A binder for this site on the DUF721 domain-containing protein of a Rickettsiales bacterium faces a mixed chemical problem. Aliphatic and aromatic side chains lie among amides, lysines and backbone groups, so covering the nonpolar surface can mean burying polar atoms that need partners. All structures and outcomes described here are computed, and none has been measured.

The target sequence is MVKRIKKTKSISSLVPLILKPLKKKKSNELFQIQLYWQKIFNDEVFNFSFPNRIFFHRNLRTLEIKVKEKKIIEISYNSEFILSEINRFFGDKYIQSIKFLKE

The starting binder, 71 residues forming two helices, is HHPHESLSERMRRRFIRRVFRLFRQILVDEYERRRRELIAAGASEEAFRELRRELREGLRQLMRAENEMLQ

Folding the sequences together gives this model.
């Protein structure tokens, strides 16, 4: 076996390295929440909303969620459910608060 | 075309397609770099065929991964 040949690795061997960030559940948490929004939710939340950004508000890690204007009141009533489902997906209480932004 | 696609589903698909477009560009850029090196070295036609085969395999792997995420 010749480790020196590793310097001329096949182009296709780059693919696992390129895909690695997509497989890390806790790396770039906004990216992960955005990418898996459909898998976390599969109801009205999924159909009318999208996570936009994470920021700190009153020292709480807060997820800003864009919501279709016509559904913002209905979806905001479910904020505790939404928070619990996101944190269940990550296995801890990473997001501490939610704010809704109308589309 | 997905006439009943929700906002969340539309944003997710757009994001996935954008990310994989960037991933494909990474492979193509590396291919072009190596192709220029082969030209400069006066490499055999076999070397160019092997390089193309490597790119096609990589792009196929990316396509499969993208399709799995878009399903």
């Amino acid at each position: 076996m010749v480790k020196r040949i590793k310097k001329t690795k096949s182009i296709s061997s780059l693919v696992p390295l390129i895909l690695k960030p997509l497989k890390k559940k806790k790396s770039n948490e906004l990216f992960q929440i955005q990418l898996y929004w459909q898998k976390i939710f599969n109801d009205e939340v999924f159909n009318f909303s999208f996570p936009n950004r994470i920021f700190f508000h009153r020292n709480l890690r807060t997820l800003e969620i864009k919501v279709k204007e016509k559904k913002i009141i209905e979806i905001s009533y479910n904020s505790e459910f939404i928070l619990s489902e996101i944190n269940r997906f990550f296995g801890d209480k990473y997001i501490q608060s939610i704010k809704f932004l109308k589309e | 075309h997905h006439p009943h696609e929700s906002l969340s589903e539309r944003m997710r698909r757009r994001f996935i397609r954008r990310v994989f477009r960037l991933f494909r560009q990474i492979l193509v850029d590396e291919y072009e770099r190596r192709r220029r090196e082969l030209i400069a070295a006066g490499a055999s036609e076999e070397a160019f065929r092997e390089l193309r085969r490597e790119l096609r395999e990589g792009l196929r792997q990316l396509m499969r991964a993208e399709n799995e995420m878009l399903q």

Each design modifies the parent sequence, meaning the best so far. Substitutions always refer to the binder.

We begin with F23V and Q61D. Binder F23 rests against target I18, L19 and L22, while binder Q61 touches target V15. The modeled complex suggests that the pair loosens binding. No reliable pose emerges, so new contacts cannot be assigned. A smaller side chain and a new charge could each be unwelcome beside nonpolar residues.

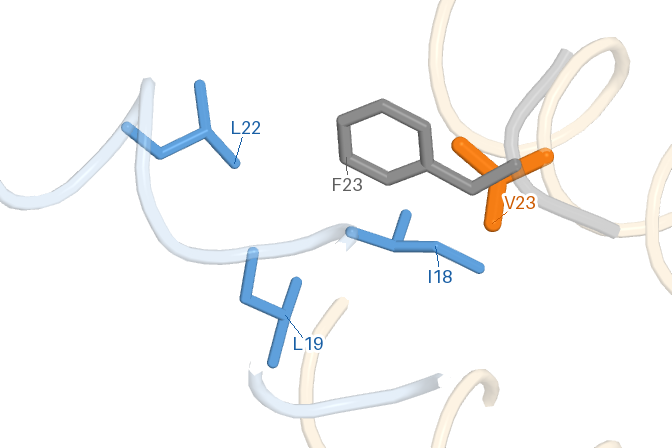
F23V, laid onto the parent's pose near target I18, L19 and L22, with the old side chain gray, the new one orange and target residues blue. These views use one predicted model apiece and draw its polar contacts as dashes; only those that persist from model to model count as bonds in the text.

The next design combines F23T, at the same spot, with E30V, replacing a glutamate that touches target L14. These make predicted binding weaker, again without a trustworthy pose. Both designs so far remove the F23 ring, which makes it a suspect, although neither changes it alone.

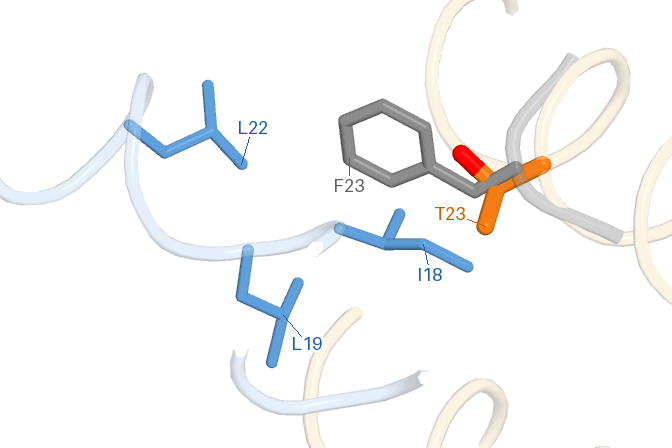
F23T, laid onto the parent's pose beside target I18, L19 and L22.

L7F and S8G alter the start of the first helix. Binder L7 touches target K68 and makes a backbone hydrogen bond to target N47, while binder S8 touches target W37. Swapping them in is expected to leave a much stronger binder. F7 keeps the backbone bond and spreads over target F48, S49, K66 and E103, and G8 adds its own backbone bond to N47. The ring probably covers more surface while glycine lets the chains approach closely. Both join the parent sequence.

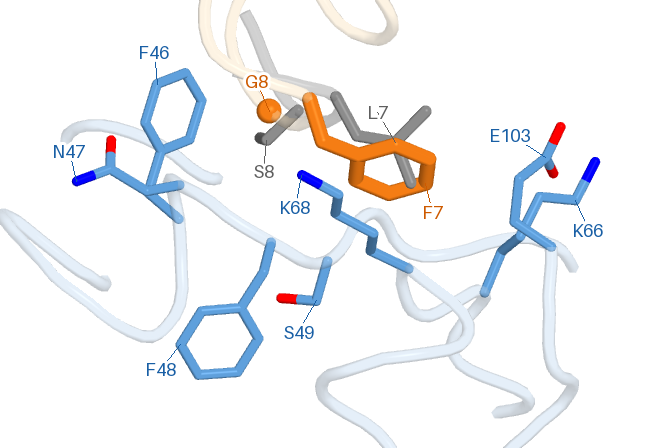
L7F and S8G with target N47, F48, S49, K66 and E103.

Nearby, S6T and M11N replace residues lying against target N47 and F50, respectively. Introduced into the parent sequence, they produce a large gain in predicted binding. Both contacts persist, N11 hydrogen-bonds to target K66, and binder R12 gains a bond to target Q38. Unlike methionine, asparagine offers the lysine a good acceptor, which may explain part of the gain. Both substitutions are kept.

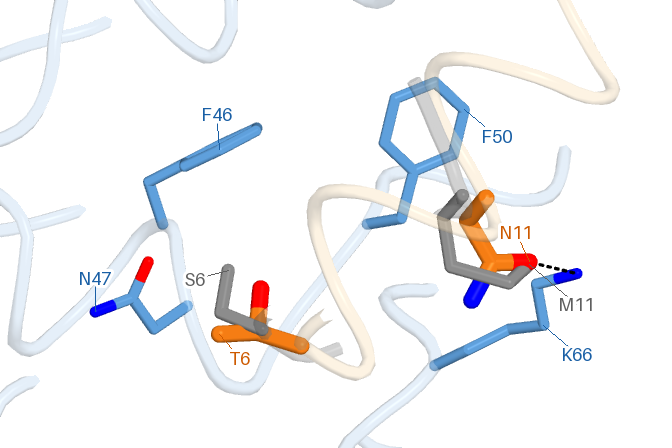
M11N and S6T near target F46, N47, F50 and K66.

Now consider F15Y with R34E. Binder F15 nestles among target F31, Q34, L35 and F50, while binder R34 touches target I11 and hydrogen-bonds to target T8 and the K9 backbone. The model suggests that the pair greatly loosens binding. Y15 bonds to Q34 but leaves L35, and E34 trades its hydrogen bonds for a salt bridge to target R4. The new polar interactions apparently fail to repay those lost, which include the bond from binder R12 to target Q38.

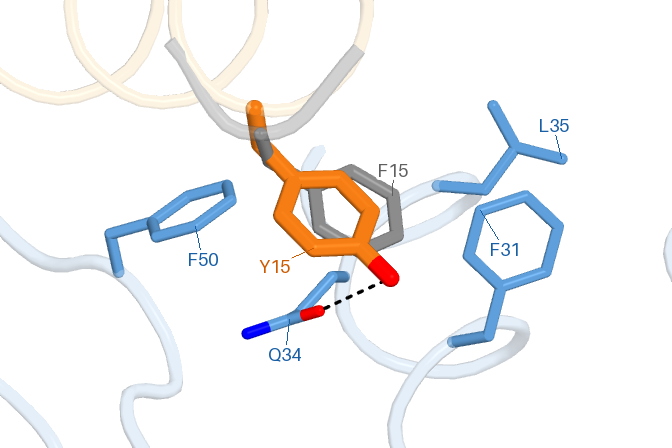
F15Y among target F31, Q34, L35 and F50.

F7M and L27M each introduce methionine. Binder F7 spans target F48, S49, K66 through K68 and E103, and binder L27 meets target I11, L14, V15 and I18. The substitutions make computed binding much weaker. M7 loses F48 and V67, M27 loses L14, and binder G8 no longer bonds to target N47. Methionine is nonpolar, but its flexible chain seems a poor match for the shapes it replaces.

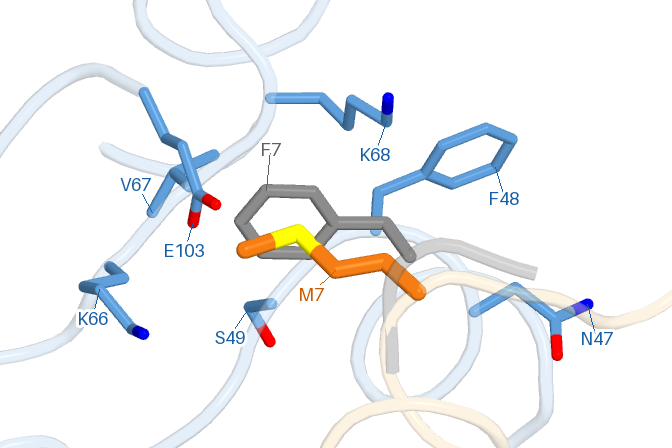
F7M beside target N47, F48, S49, K66, V67, K68 and E103.

T6Y and V19Y enlarge residues that touch target N47 and F31, respectively. Swapping in the tyrosines is predicted to leave a far weaker binder. Each retains its partner without finding another, while binder R12 loses target Q38 and F46. The extra bulk may disturb neighboring packing, though the contacts do not establish this.

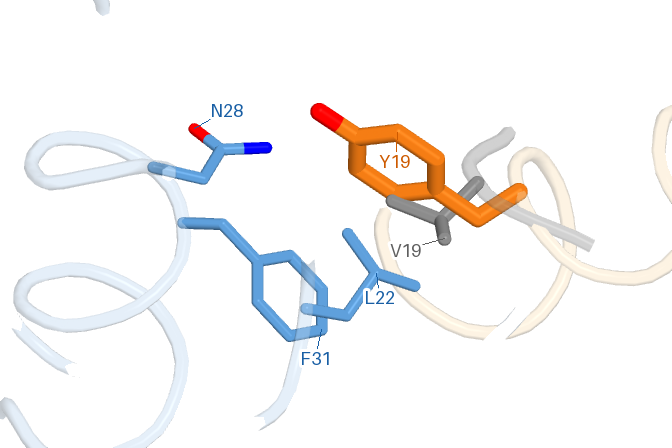
V19Y near target L22, N28 and F31.

E9Q and R12Y remove opposite charges. Binder E9 and R12 both touch target F46, and R12 also hydrogen-bonds to target Q38. In the parent sequence, the pair produces a gain in modeled binding. Q9 stays on F46, while Y12 gives up Q38 and packs against target L35, F46 and F50. Binder T6 also gains a bond to the target N47 backbone. An aromatic ring plausibly suits this nonpolar cluster better than arginine does. Both changes are carried forward.

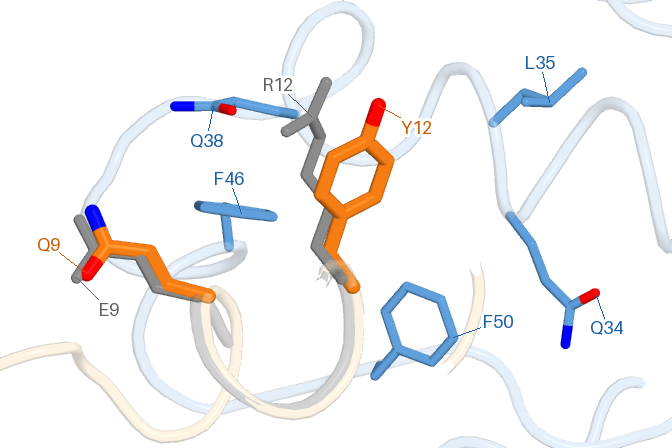
R12Y and E9Q with target Q34, L35, Q38, F46 and F50.

F23H and L27T change neighboring helical turns, where binder F23 covers target I18, L19 and L22, and binder L27 covers target L14, V15 and I18. The modeled complex suggests much looser binding. The pose shifts, H23 bonds to the I18 backbone but loses L19, and T27 makes no lasting contact. Binder F20, I26 and E30 lose contacts too, suggesting that these nonpolar side chains help seat the whole helix.

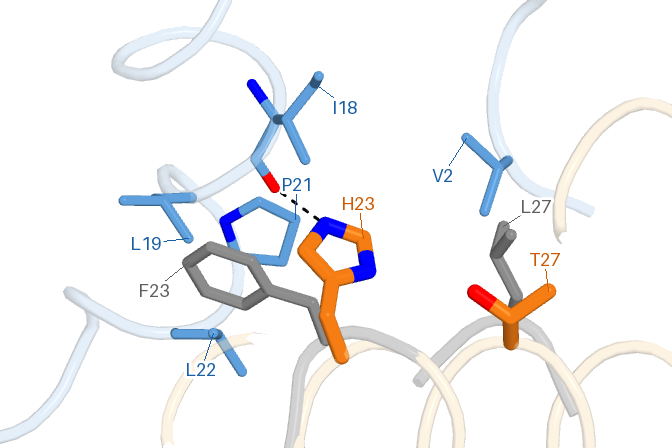
F23H and L27T near target I18, L19, P21 and L22, with the parent laid onto the variant's pose.

In the design with Y12H and F20T, the outgoing tyrosine touches target L35, F46 and F50, and the phenylalanine touches target L19 and L22. The pair makes predicted binding far weaker. H12 keeps the aromatic partners but not L35, and T20 has no persistent contact. Both replacements are smaller and more polar, so lost hydrophobic burial is a likely cause.

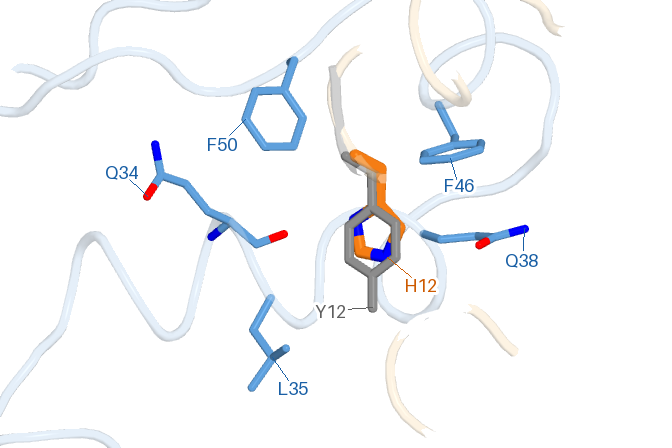
Y12H among target Q34, L35, Q38, F46 and F50.

F15L revisits the ring between target F31, Q34, L35 and F50, alongside E30N, at the glutamate beside target L14. Swapping these in is expected to leave a much weaker binder. N30 still touches L14, but L15 reaches only F31 and Q34, and binder Y12 loses target F46. Leucine and tyrosine both forfeit L35, hinting that phenylalanine fits position 15 particularly well.

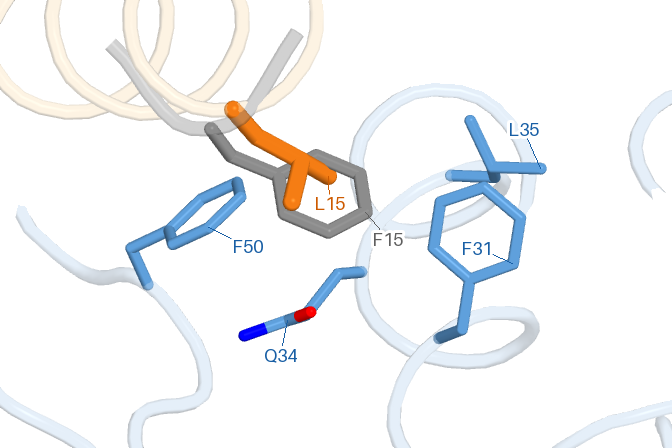
F15L with target F31, Q34, L35 and F50.

L27Q and A65R change one residue in each helix. Binder L27 lies on target L14, V15 and I18, and binder A65 on target L19. Introduced together, they produce a large loss in computed binding. The binder shifts: Q27 has no stable partner, R65 meets target I11, and binder F20 and F23 both lose L19. Long polar side chains probably sit poorly on this hydrophobic face.

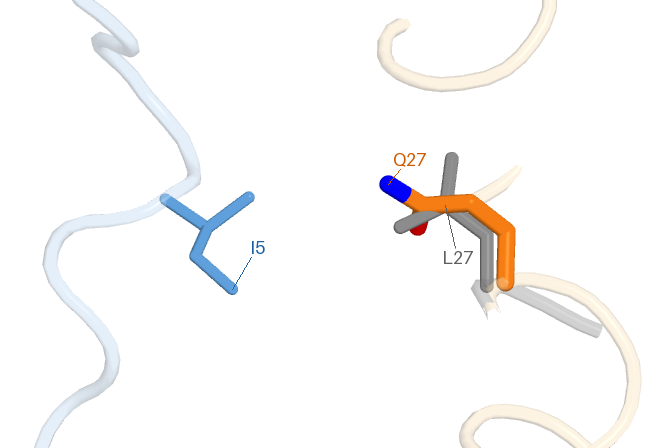
L27Q near target I5, with the parent laid onto the variant's pose.

T6H and Y12F each remove a hydroxyl. Binder T6 hydrogen-bonds to the target N47 backbone, and binder Y12 contacts target L35, F46 and F50. The model suggests that the pair loosens binding. H6 touches N47 without the bond, and F12 no longer reaches F46. Either loss could matter, but the shorter reach of phenylalanine hints that tyrosine's full length is useful.

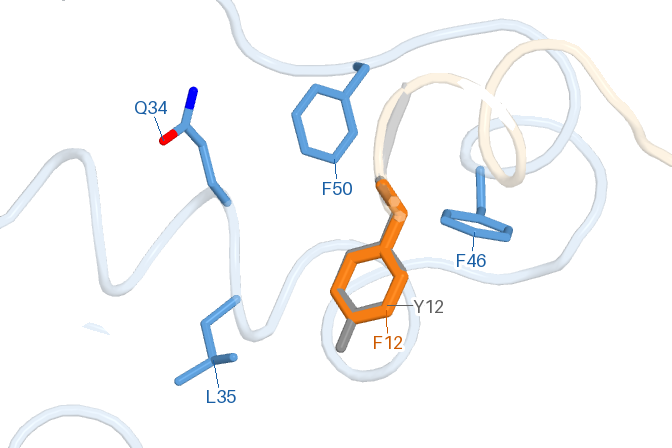
Y12F beside target Q34, L35, F46 and F50.

G8N adds a side chain where the binder backbone bonds to target N47, while F23I replaces the ring on target I18, L19 and L22. Together they make predicted binding much weaker. N8 keeps its bond and touches target Q38, but binder T6 and F7 lose their bonds to N47, and I23 misses L19. Asparagine may crowd the backbone pairing, while isoleucine may be too short.

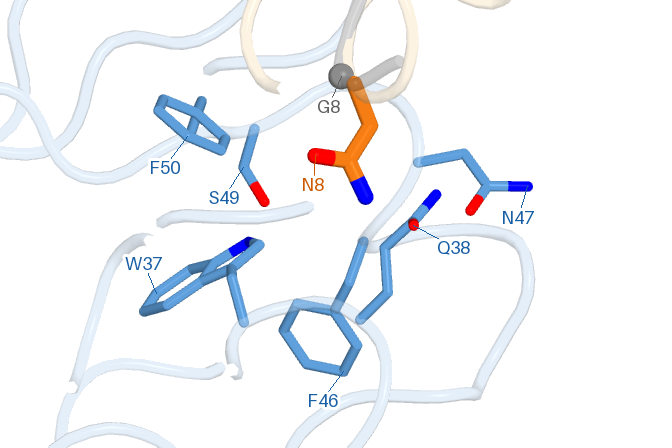
G8N near target W37, Q38, F46, N47, S49 and F50.

Y31F and R34V alter residues that both contact target I11, with binder R34 also bonding to the target K9 backbone. Swapping them in leaves a weaker binder in the prediction. F31 of the binder retains I11, whereas V34 only grazes it, and binder E54 moves its backbone partner from target I11 to S12. Valine, like glutamate earlier, cannot replace arginine as a side-chain hydrogen-bond donor, a plausible source of the loss.

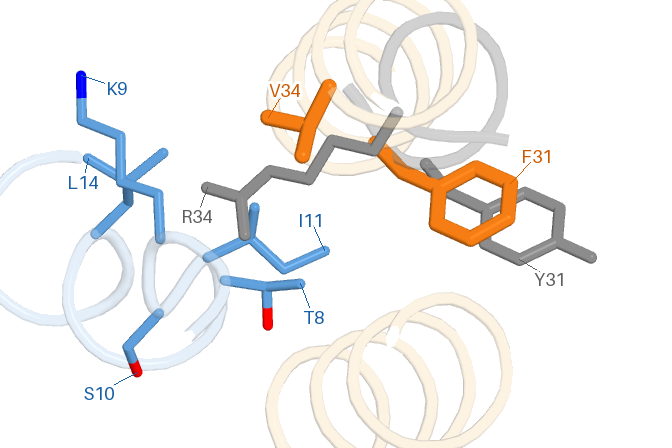
R34V and Y31F with target T8, K9, S10, I11 and L14.

F20W enlarges the ring against target L19 and L22, and E54L replaces a glutamate that touches target S10 and I11 and bonds to the I11 backbone. In the parent sequence, they produce a large loss in predicted binding. W20 keeps the same partners, but L54 touches only S10. Leucine cannot accept a hydrogen bond through its side chain, so a backbone amide may go unsatisfied, although tryptophan's bulk could also contribute.

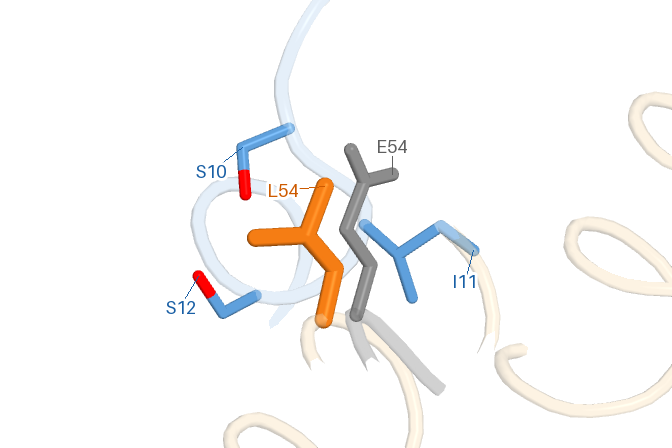
E54L beside target S10, I11 and S12.

T6S and Q9L concern the threonine bonded to the target N47 backbone and the glutamine resting on target F46. The modeled complex suggests that they leave binding essentially unchanged. S6 hydrogen-bonds to N47, and L9 still covers F46. Each seems to fill its predecessor's role, and the parent sequence stands.

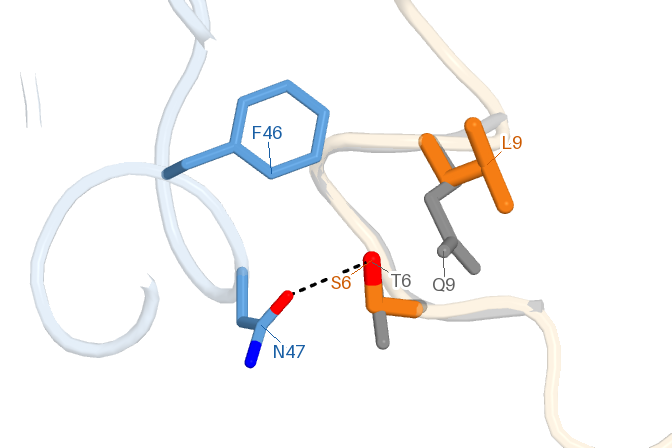
T6S and Q9L next to target F46 and N47.

The best design therefore carries S6T, L7F, S8G, E9Q, M11N and R12Y. It has a confidently modeled interface and is predicted to bind far better than the starting binder.

Its sequence is HHPHETFGQRNYRRFIRRVFRLFRQILVDEYERRRRELIAAGASEEAFRELRRELREGLRQLMRAENEMLQ

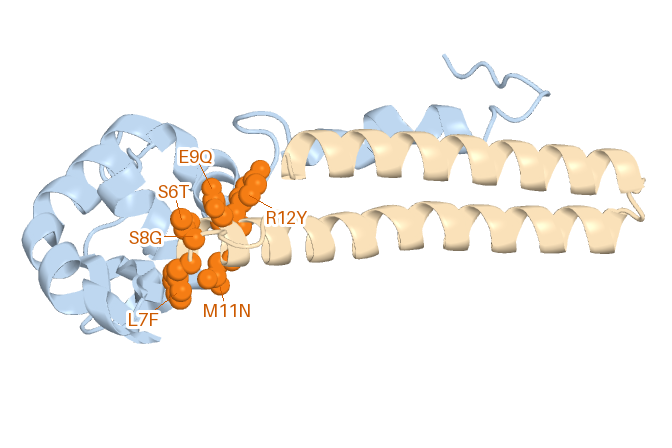
The whole final complex, with the target pale blue, the binder pale orange and side chains that differ from the start as orange spheres.

Because substitutions came in pairs, individual preferences remain inferences. Around target N47, the predictions favor close backbone pairing, with a small hydroxyl-bearing residue at binder position 6, phenylalanine at 7 and glycine at 8. Binder position 9 accepts glutamine or leucine, and asparagine at 11 supplies a partner for target K66. The target cluster of F31, L35, F46 and F50 is best served by binder Y12 and F15.

Along the target helix from I11 to L22, the predictions favor retaining binder F20, F23 and L27, with R34 and E54 bonding to the target backbone at K9 and I11. They argue against shrinking the nonpolar anchors or making them polar, adding bulk beside the paired backbones, and exchanging a backbone's hydrogen-bond partner for a hydrophobic side chain.